# Editing a nanobody against hydroxyacid-oxoacid transhydrogenase

A tryptophan, set among leucines, valines and other aromatic residues, marks a mostly helical site on hydroxyacid-oxoacid transhydrogenase from Enterobacterales. The binder is a nanobody. Every structure and outcome here is a computed estimate of the interface, untested by experiment.

Target sequence: MSGSGAVAKLNEKKEREAVTLVALYVAWKERFAVPVAAELVAREQPEHLREYFWVRLEHYRLVSAQFPDKNAPEYARKEDEIKK

Starting nanobody: QVQLQESGGGLVQPGGSLRLSCAASGFTFSKNTMYWVRQAPEKGLEWVSTIEDDGTTKYYKESVKGRFTVSRDNAKNTLYLQMNSLKPEDAAQYYCATVEFNKSGGLSAYRGQGTQVTVSS

In silico complex, binder last:
């Protein structure tokens, strides 16, 4: 049915947007904060977008690698851990 | 419920400036890393800038470094993107975004409806 093709494209676009935003987040956490388990996150993505997640994650890992470590000497985080 | 609302887009000549705003509600804005992303026809969704919750740790895509400045006002729950020296390749729908852990331990991505930036003479 020709009408269903347009709805399927829109849903796929929305899914791909969400996947790429999640991949961006994971790459940033890995590089600059407490790492997130990328394998577990990948399993939460729609099965047909799992490869896309890895492609986007690898892309953002390359992007984030271009920047200085957040923990560079000048602004290394405090050891006191606000924690609570 | 997380709400993000972008504004400030428009039509501008090459070399011009625009200031985008993103009004946030439904989450603790001051504790969240915020992102600007944009969507151009050829690239899909593209990262532009990141600002951490401290308001001073900022990252920029190479092609916008020196021209764009991200900032935030945690008292007003508002994220900003000052765009100077705009080029045709900056034309896109711009979104503010954040990602949070949900209750099941998974991640949920949020973005607003976007605001259009058009650069033409």
């Amino acid at each position: 049915m020709s009408g269903s093709g347009a709805v399927a494209k829109l849903n796929e676009k929305k899914e791909r947007e969400a996947v790429t935003l999640v991949a961006l987040y994971v790459a940033w956490k890995e590089r600059f904060a407490v790492p997130v388990a990328a394998e577990l996150v990948a399993r939460e993505q729609p099965e047909h977008l799992r490869e896309y997640f890895w492609v986007r994650l690898e892309h953002y890992r390359l992007v984030s690698a271009q920047f200085p470590d957040k923990n560079a000497p000048e602004y290394a985080r405090k050891e006191d851990e606000i924690k609570k | 419920q997380v709400q993000l609302q972008e504004s400030g887009g428009g039509l501008v000549q090459p070399g011009g400036s625009l200031r985008l705003s993103c009004a946030a509600s439904g989450f603790t804005f001051s504790k969240n890393t915020m992102y600007w992303v944009r969507q151009a026809p050829e690239k899909g969704l593209e990262w532009v800038s990141t600002i951490e919750d401290d308001g001073t740790t900022k990252y920029y895509k190479e092609s916008v470094k020196g021209r764009f400045t991200v900032s935030r006002d945690n008292a007003k729950n508002t994220l900003y993107l000052q765009m100077n020296s705009l080029k045709p390749e900056d034309a896109a729908q711009y979104y503010c975004a954040t990602v949070e852990f949900n209750k099941s331990g998974g991640l949920s991505a949020y973005r607003g409806q976007g605001t259009q930036v058009t650069v033409s003479s």

Numbering is sequential along each chain, not by an antibody scheme. At the start, the binder's V37, L45, A97 and A109 gather around target L21, while its Y35, W47, T50 and Y59 meet the tryptophan, W28. Binder R111 forms a salt bridge with target E17. Each candidate is made from the current lead, initially this design, and compared with it.

1. In the binder's CDR3, L107 rests against target V22, Y25 and V41. What does L107F do? Predicted binding is weaker, and leucine stays. Phenylalanine reaches the same residues, so its broad, rigid ring may simply fit this hydrophobic patch less well.

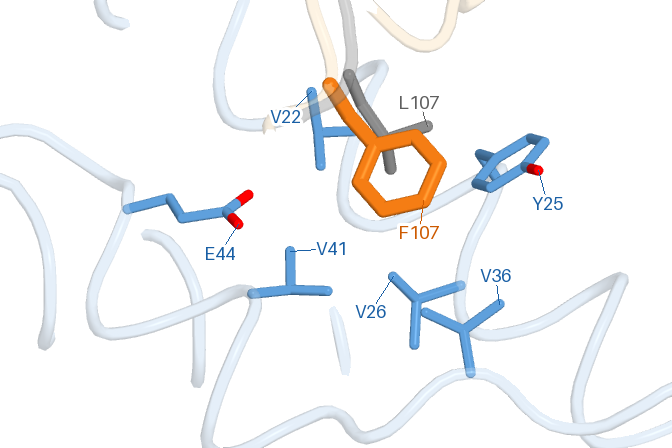
L107F near target V22, Y25 and V41, with the old side chain gray, the new one orange and target residues blue. Dashes in these pictures mark polar contacts in a single prediction; the text follows the consensus of the predictions, so the two can differ.

2. V99, also in CDR3, lies against target Y25. How does V99L fare? The candidate is predicted to bind far worse and is dropped. It has no reliable modelled pose, but the longer side chain plausibly crowds a space that suits valine.

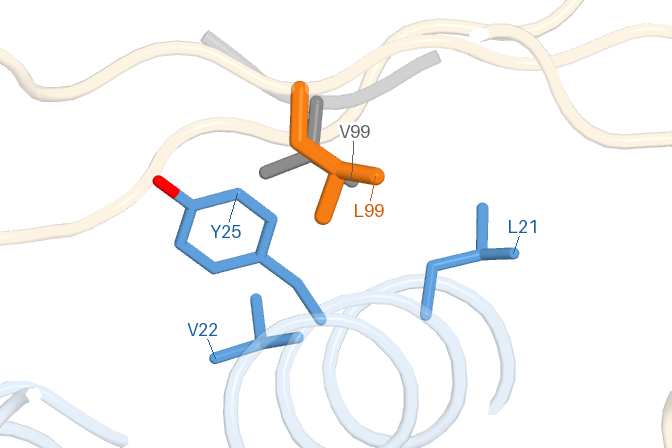
V99L beside target L21, V22 and Y25.

3. Y35 in CDR1 contacts target L24 and W28, while binder L107 meets target V22, Y25 and V41. What follows from Y35T/L107M? The pair is predicted to diminish binding sharply, and neither edit is kept. No dependable pose emerges. Losing the aromatic ring could be costly, as could methionine's flexibility, but the effects cannot be separated.

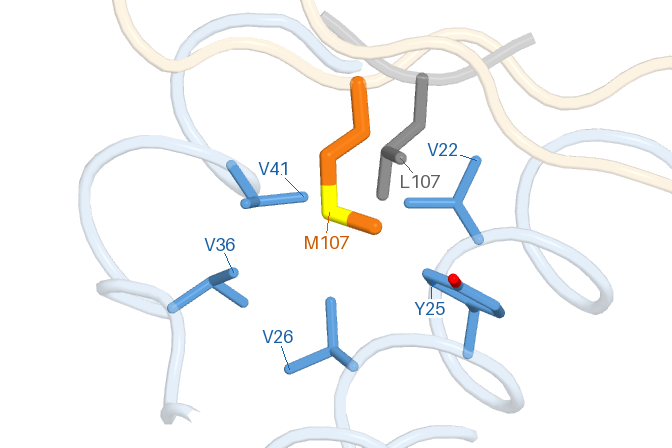
L107M with target V22, Y25 and V41.

4. T33 in CDR1 and T56 in CDR2 have no steady target contact, and G106 in CDR3 only grazes target E44. What about T33S/T56I/G106Q? Predicted binding is stronger, making this the current lead. S33 brushes target K29, I56 brushes target R77, and Q106 settles against E44. Binder V99 also gains contact with target L21. A somewhat closer overall fit may explain the gain, though no single edit can take the credit.

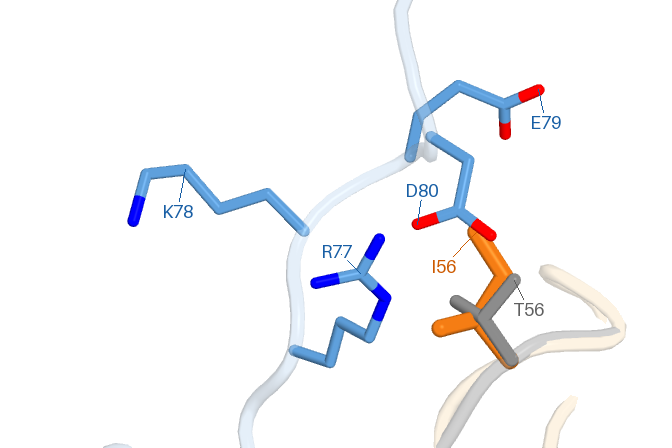
T56I near target R77 and K78, with the old binder laid onto the new pose.

5. G105 in CDR3 makes only glancing contact with target E44. Does G105Q matter? Predicted binding is essentially unchanged, so the current lead keeps glycine. Glutamine also just skims E44, suggesting that a side chain here finds room but little to engage.

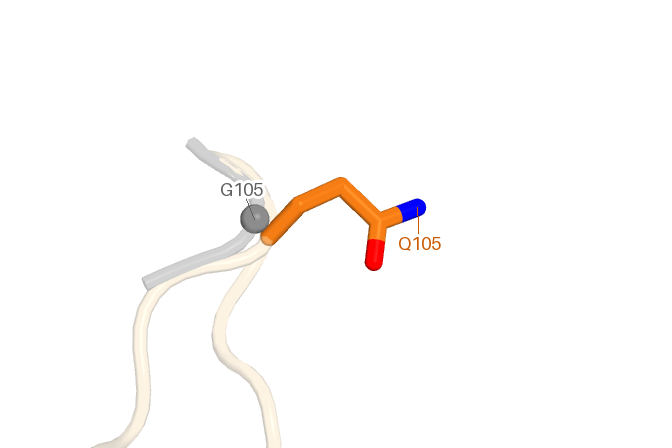
G105Q, with no target residue close enough to be drawn.

6. In CDR3, L107 covers target V22, Y25 and V41, and A109 sits against target A18 and L21. How does L107I/A109Y compare? It is predicted to bind much worse and is set aside. Its pose is too uncertain to read contacts from. Tyrosine may be too bulky for alanine's place against the helix, and isoleucine's different branching may add to the mismatch.

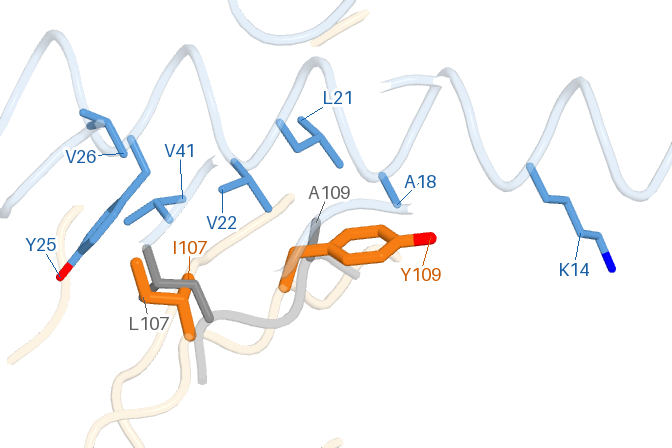
L107I/A109Y among target A18, L21, V22, Y25 and V41.

7. Binder I56 brushes target R77, V99 contacts target L21 and Y25, and Q106 leans on target E44. What happens with I56T/V99P/Q106G? Predicted binding is far weaker, and the current lead stands. The nanobody cannot be placed with confidence. Two edits restore starting residues, so suspicion falls on proline, which removes a backbone NH and could distort CDR3, although its effect is not isolated.

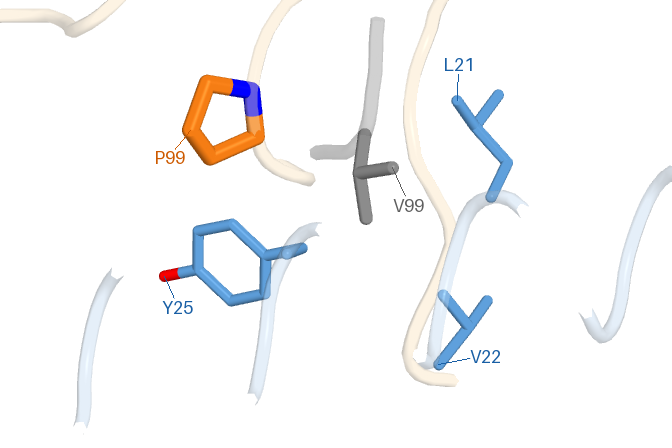
V99P next to target L21, V22 and Y25.

8. With binder V99 tucked against target L21 and Y25, what is the effect of V99Y? This edit is predicted to diminish binding greatly, so valine remains. No trustworthy pose results. An aromatic ring could in principle stack with Y25, but the leucine and tyrosine results together suggest too little room for anything much larger than valine.

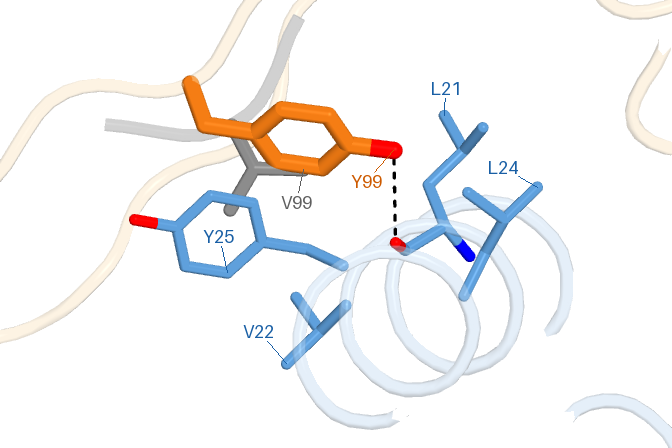
V99Y with target L21, V22, L24 and Y25.

9. E52 in CDR2 lightly touches target W28, and A97 in CDR3 abuts target L21. How does E52D/A97G turn out? The candidate is predicted to bind far worse and is discarded. Its placement on the target is unresolved. Glycine removes the methyl group that meets L21 and loosens the backbone, while aspartate draws a charge closer to the CDR2 backbone. Either could be responsible.

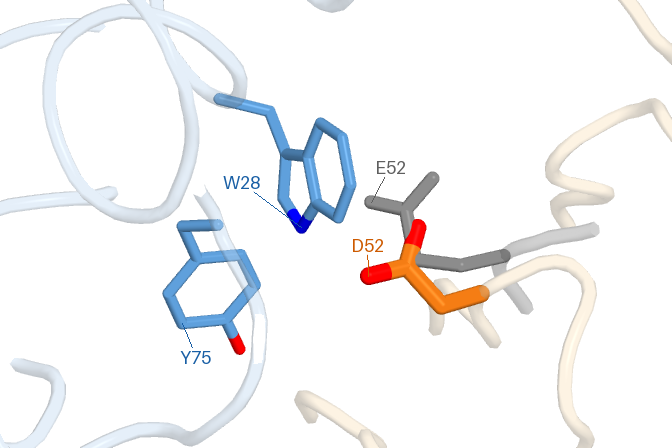
E52D near target W28 and Y75.

10. In CDR2, I56 grazes target R77, and Y59 lies among target W28, F32, F67 and Y75. What comes of I56W/Y59I? Predicted binding is much weaker, and both edits are left behind. W56 rests on target K78, while I59 keeps W28, F32 and F67 but loses Y75. Binder L45 also loses target T20, and binder V99 loses target L21. The aromatic cluster may prefer a ring at position 59, or the bulky W56 may disturb the fit.

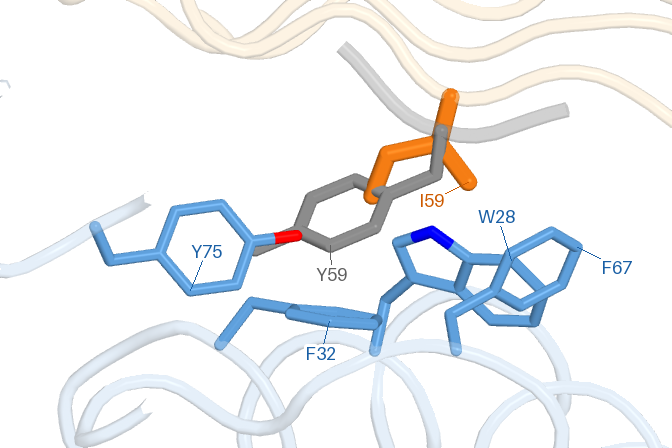
Y59I among target W28, F32, F67 and Y75.

11. D54 in CDR2 just reaches target R77, and E100 in CDR3 has no lasting target contact. What does D54E/E100D change? The pair is predicted to boost binding, and the candidate becomes the current lead. Both edits keep the negative charge and alter only side-chain length. Neither new residue steadily touches the target, so the contacts do not explain the gain.

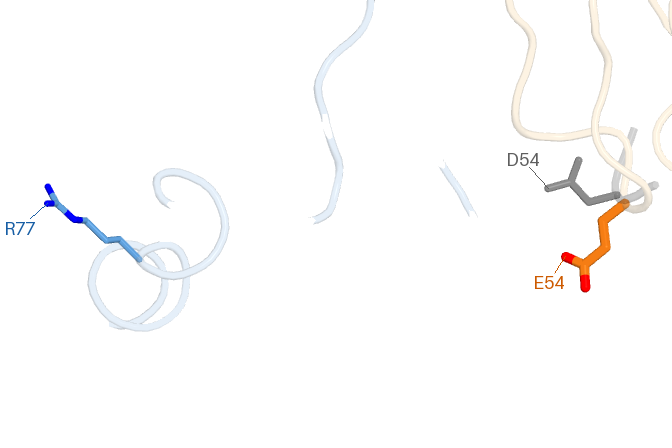
D54E beside target R77.

12. Binder L107 still meets target V22, Y25 and V41. How does L107I do alone? It is predicted to bind worse, and leucine is retained. Isoleucine keeps those partners and adds a backbone hydrogen bond to target E44, but binder V99 loses a contact it has with target V22 in the current lead. Branching nearer the backbone may unsettle neighboring packing. The loss is milder than in candidate 6, hinting that A109Y contributes there, though the backgrounds differ.

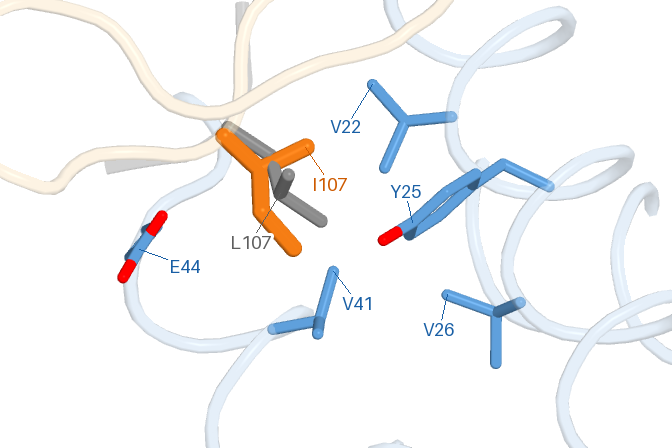
L107I with target V22, Y25, V41 and E44.

13. In the current lead, Y59 contacts target W28, F32 and F67. What does Y59W bring? Predicted binding is stronger, and this candidate takes over as the current lead. Tryptophan meets the same residues, and its larger ring system probably covers them more fully. That reading also fits candidate 10, where the ring is removed.

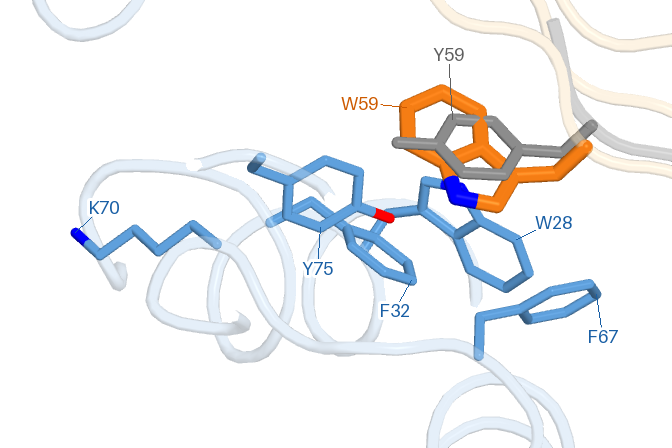
Y59W among target W28, F32, F67 and Y75.

14. Binder Q106 lies against target E44. What is the result of Q106G? Predicted binding stays about the same, and the current lead keeps glutamine. Glycine only skims E44, and binder V99 loses contact with target V22. Neither contact seems essential in this background, which cautions against crediting glutamine for the gain in candidate 4 or blaming the lost V22 contact alone in candidate 12.

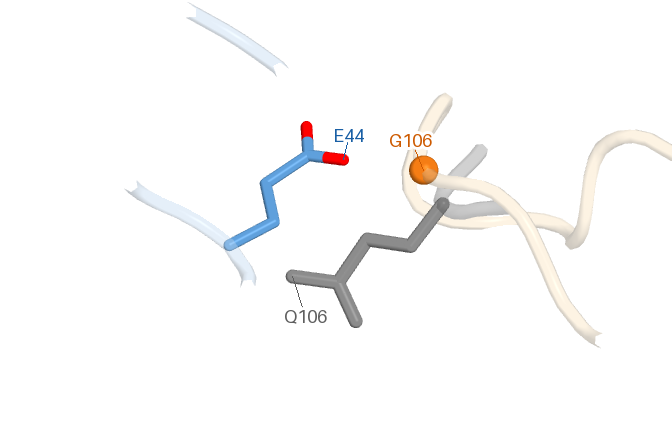
Q106G beside target E44.

15. T50 in CDR2 touches target W28, binder E54 has no steady partner, and binder L107 meets target V22, Y25 and V41. How does T50M/E54D/L107M fare? These edits are predicted to diminish binding steeply, and none is adopted. The pose shifts. M50 still meets W28 and D54 remains free, while M107 keeps only V41 and makes a backbone hydrogen bond to target Q45. Binder Y35 and K65 gain hydrogen bonds to the target's L21 backbone and N71, respectively, and binder E52 forms a salt bridge with target K29. However, binder L45, W59 and A97 lose target T20, F67 and L21, in that order. The new polar links apparently cannot make up for the lost packing.

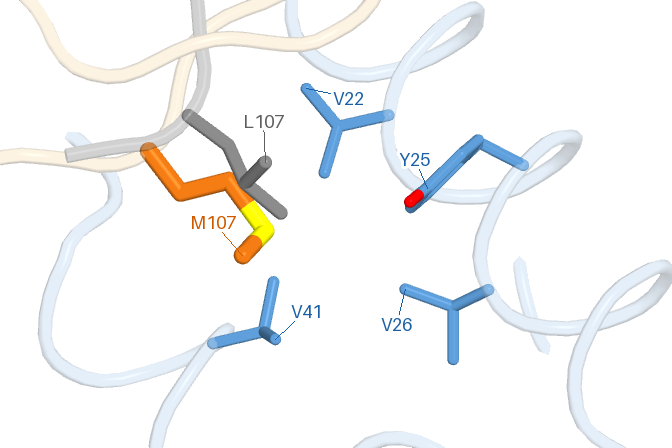
L107M near target V22, Y25, V26 and V41.

16. Binder Y35 contacts target L24, T50 contacts target W28, and F101 in CDR3 brushes target Y25. What does Y35A/T50D/F101Y do? Predicted binding is far weaker, leaving the current lead in place. There is no credible pose to inspect. Alanine may leave a cavity, and aspartate may bury a charge beside W28, but the edits are not tested separately.

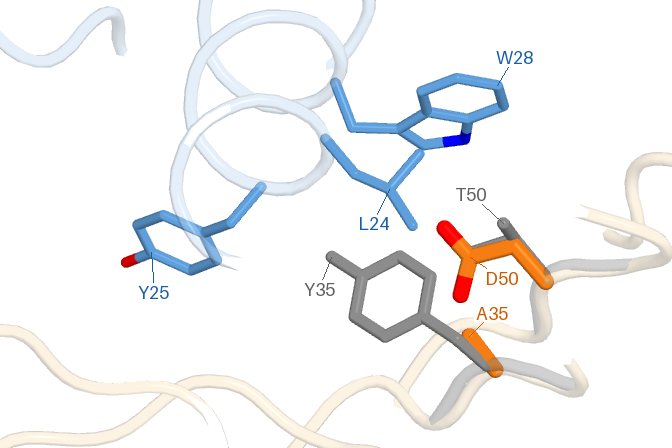
T50D and Y35A near target L24, Y25 and W28, with the variant laid onto the earlier design's pose.

The best design overall is candidate 13, which carries T33S/D54E/T56I/Y59W/E100D/G106Q. It is predicted to bind far better than the starting nanobody, and its interface is modelled with confidence.

Final sequence: QVQLQESGGGLVQPGGSLRLSCAASGFTFSKNSMYWVRQAPEKGLEWVSTIEDEGITKWYKESVKGRFTVSRDNAKNTLYLQMNSLKPEDAAQYYCATVDFNKSGQLSAYRGQGTQVTVSS

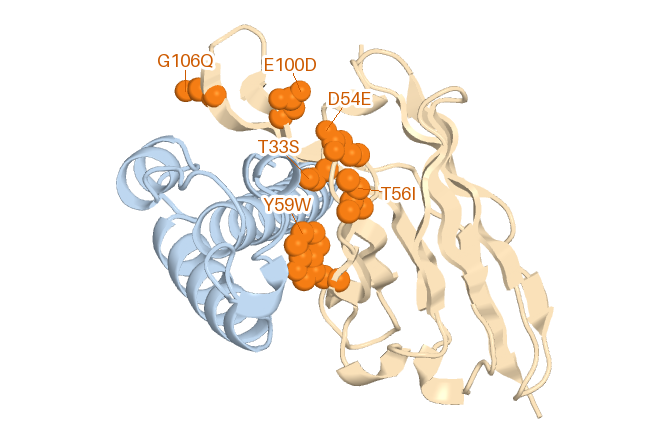
The whole final complex, with the target pale blue, the binder pale orange and side chains that differ from the start shown as orange spheres.

The predictions favor a closely fitted hydrophobic face against this target. Around target W28, F32 and F67, they favor large aromatic side chains, with tryptophan preferred to tyrosine at binder position 59. Framework W47, never edited, spans target L24, W28, V63 and F67. Binder Y35 and T50 are worth keeping beside it, although the evidence comes only from combined edits.

Around target L21, V22 and Y25, the predictions favor compact aliphatic residues: valine at binder position 99, leucine at 107 and, less certainly, alanine at 97 and 109. The unedited framework residues V37 and L45 add packing on target L21, and R111 supplies the salt bridge to target E17. Binder positions 105 and 106, near target E44, accept either glycine or glutamine.

The predictions argue against enlarging position 99, reshaping leucine 107, or trading hydrophobic packing for extra polar contacts. More tentatively, they also disfavor proline at 99, bulk at 109, charge at 50 and the loss of a ring at 35 or 59.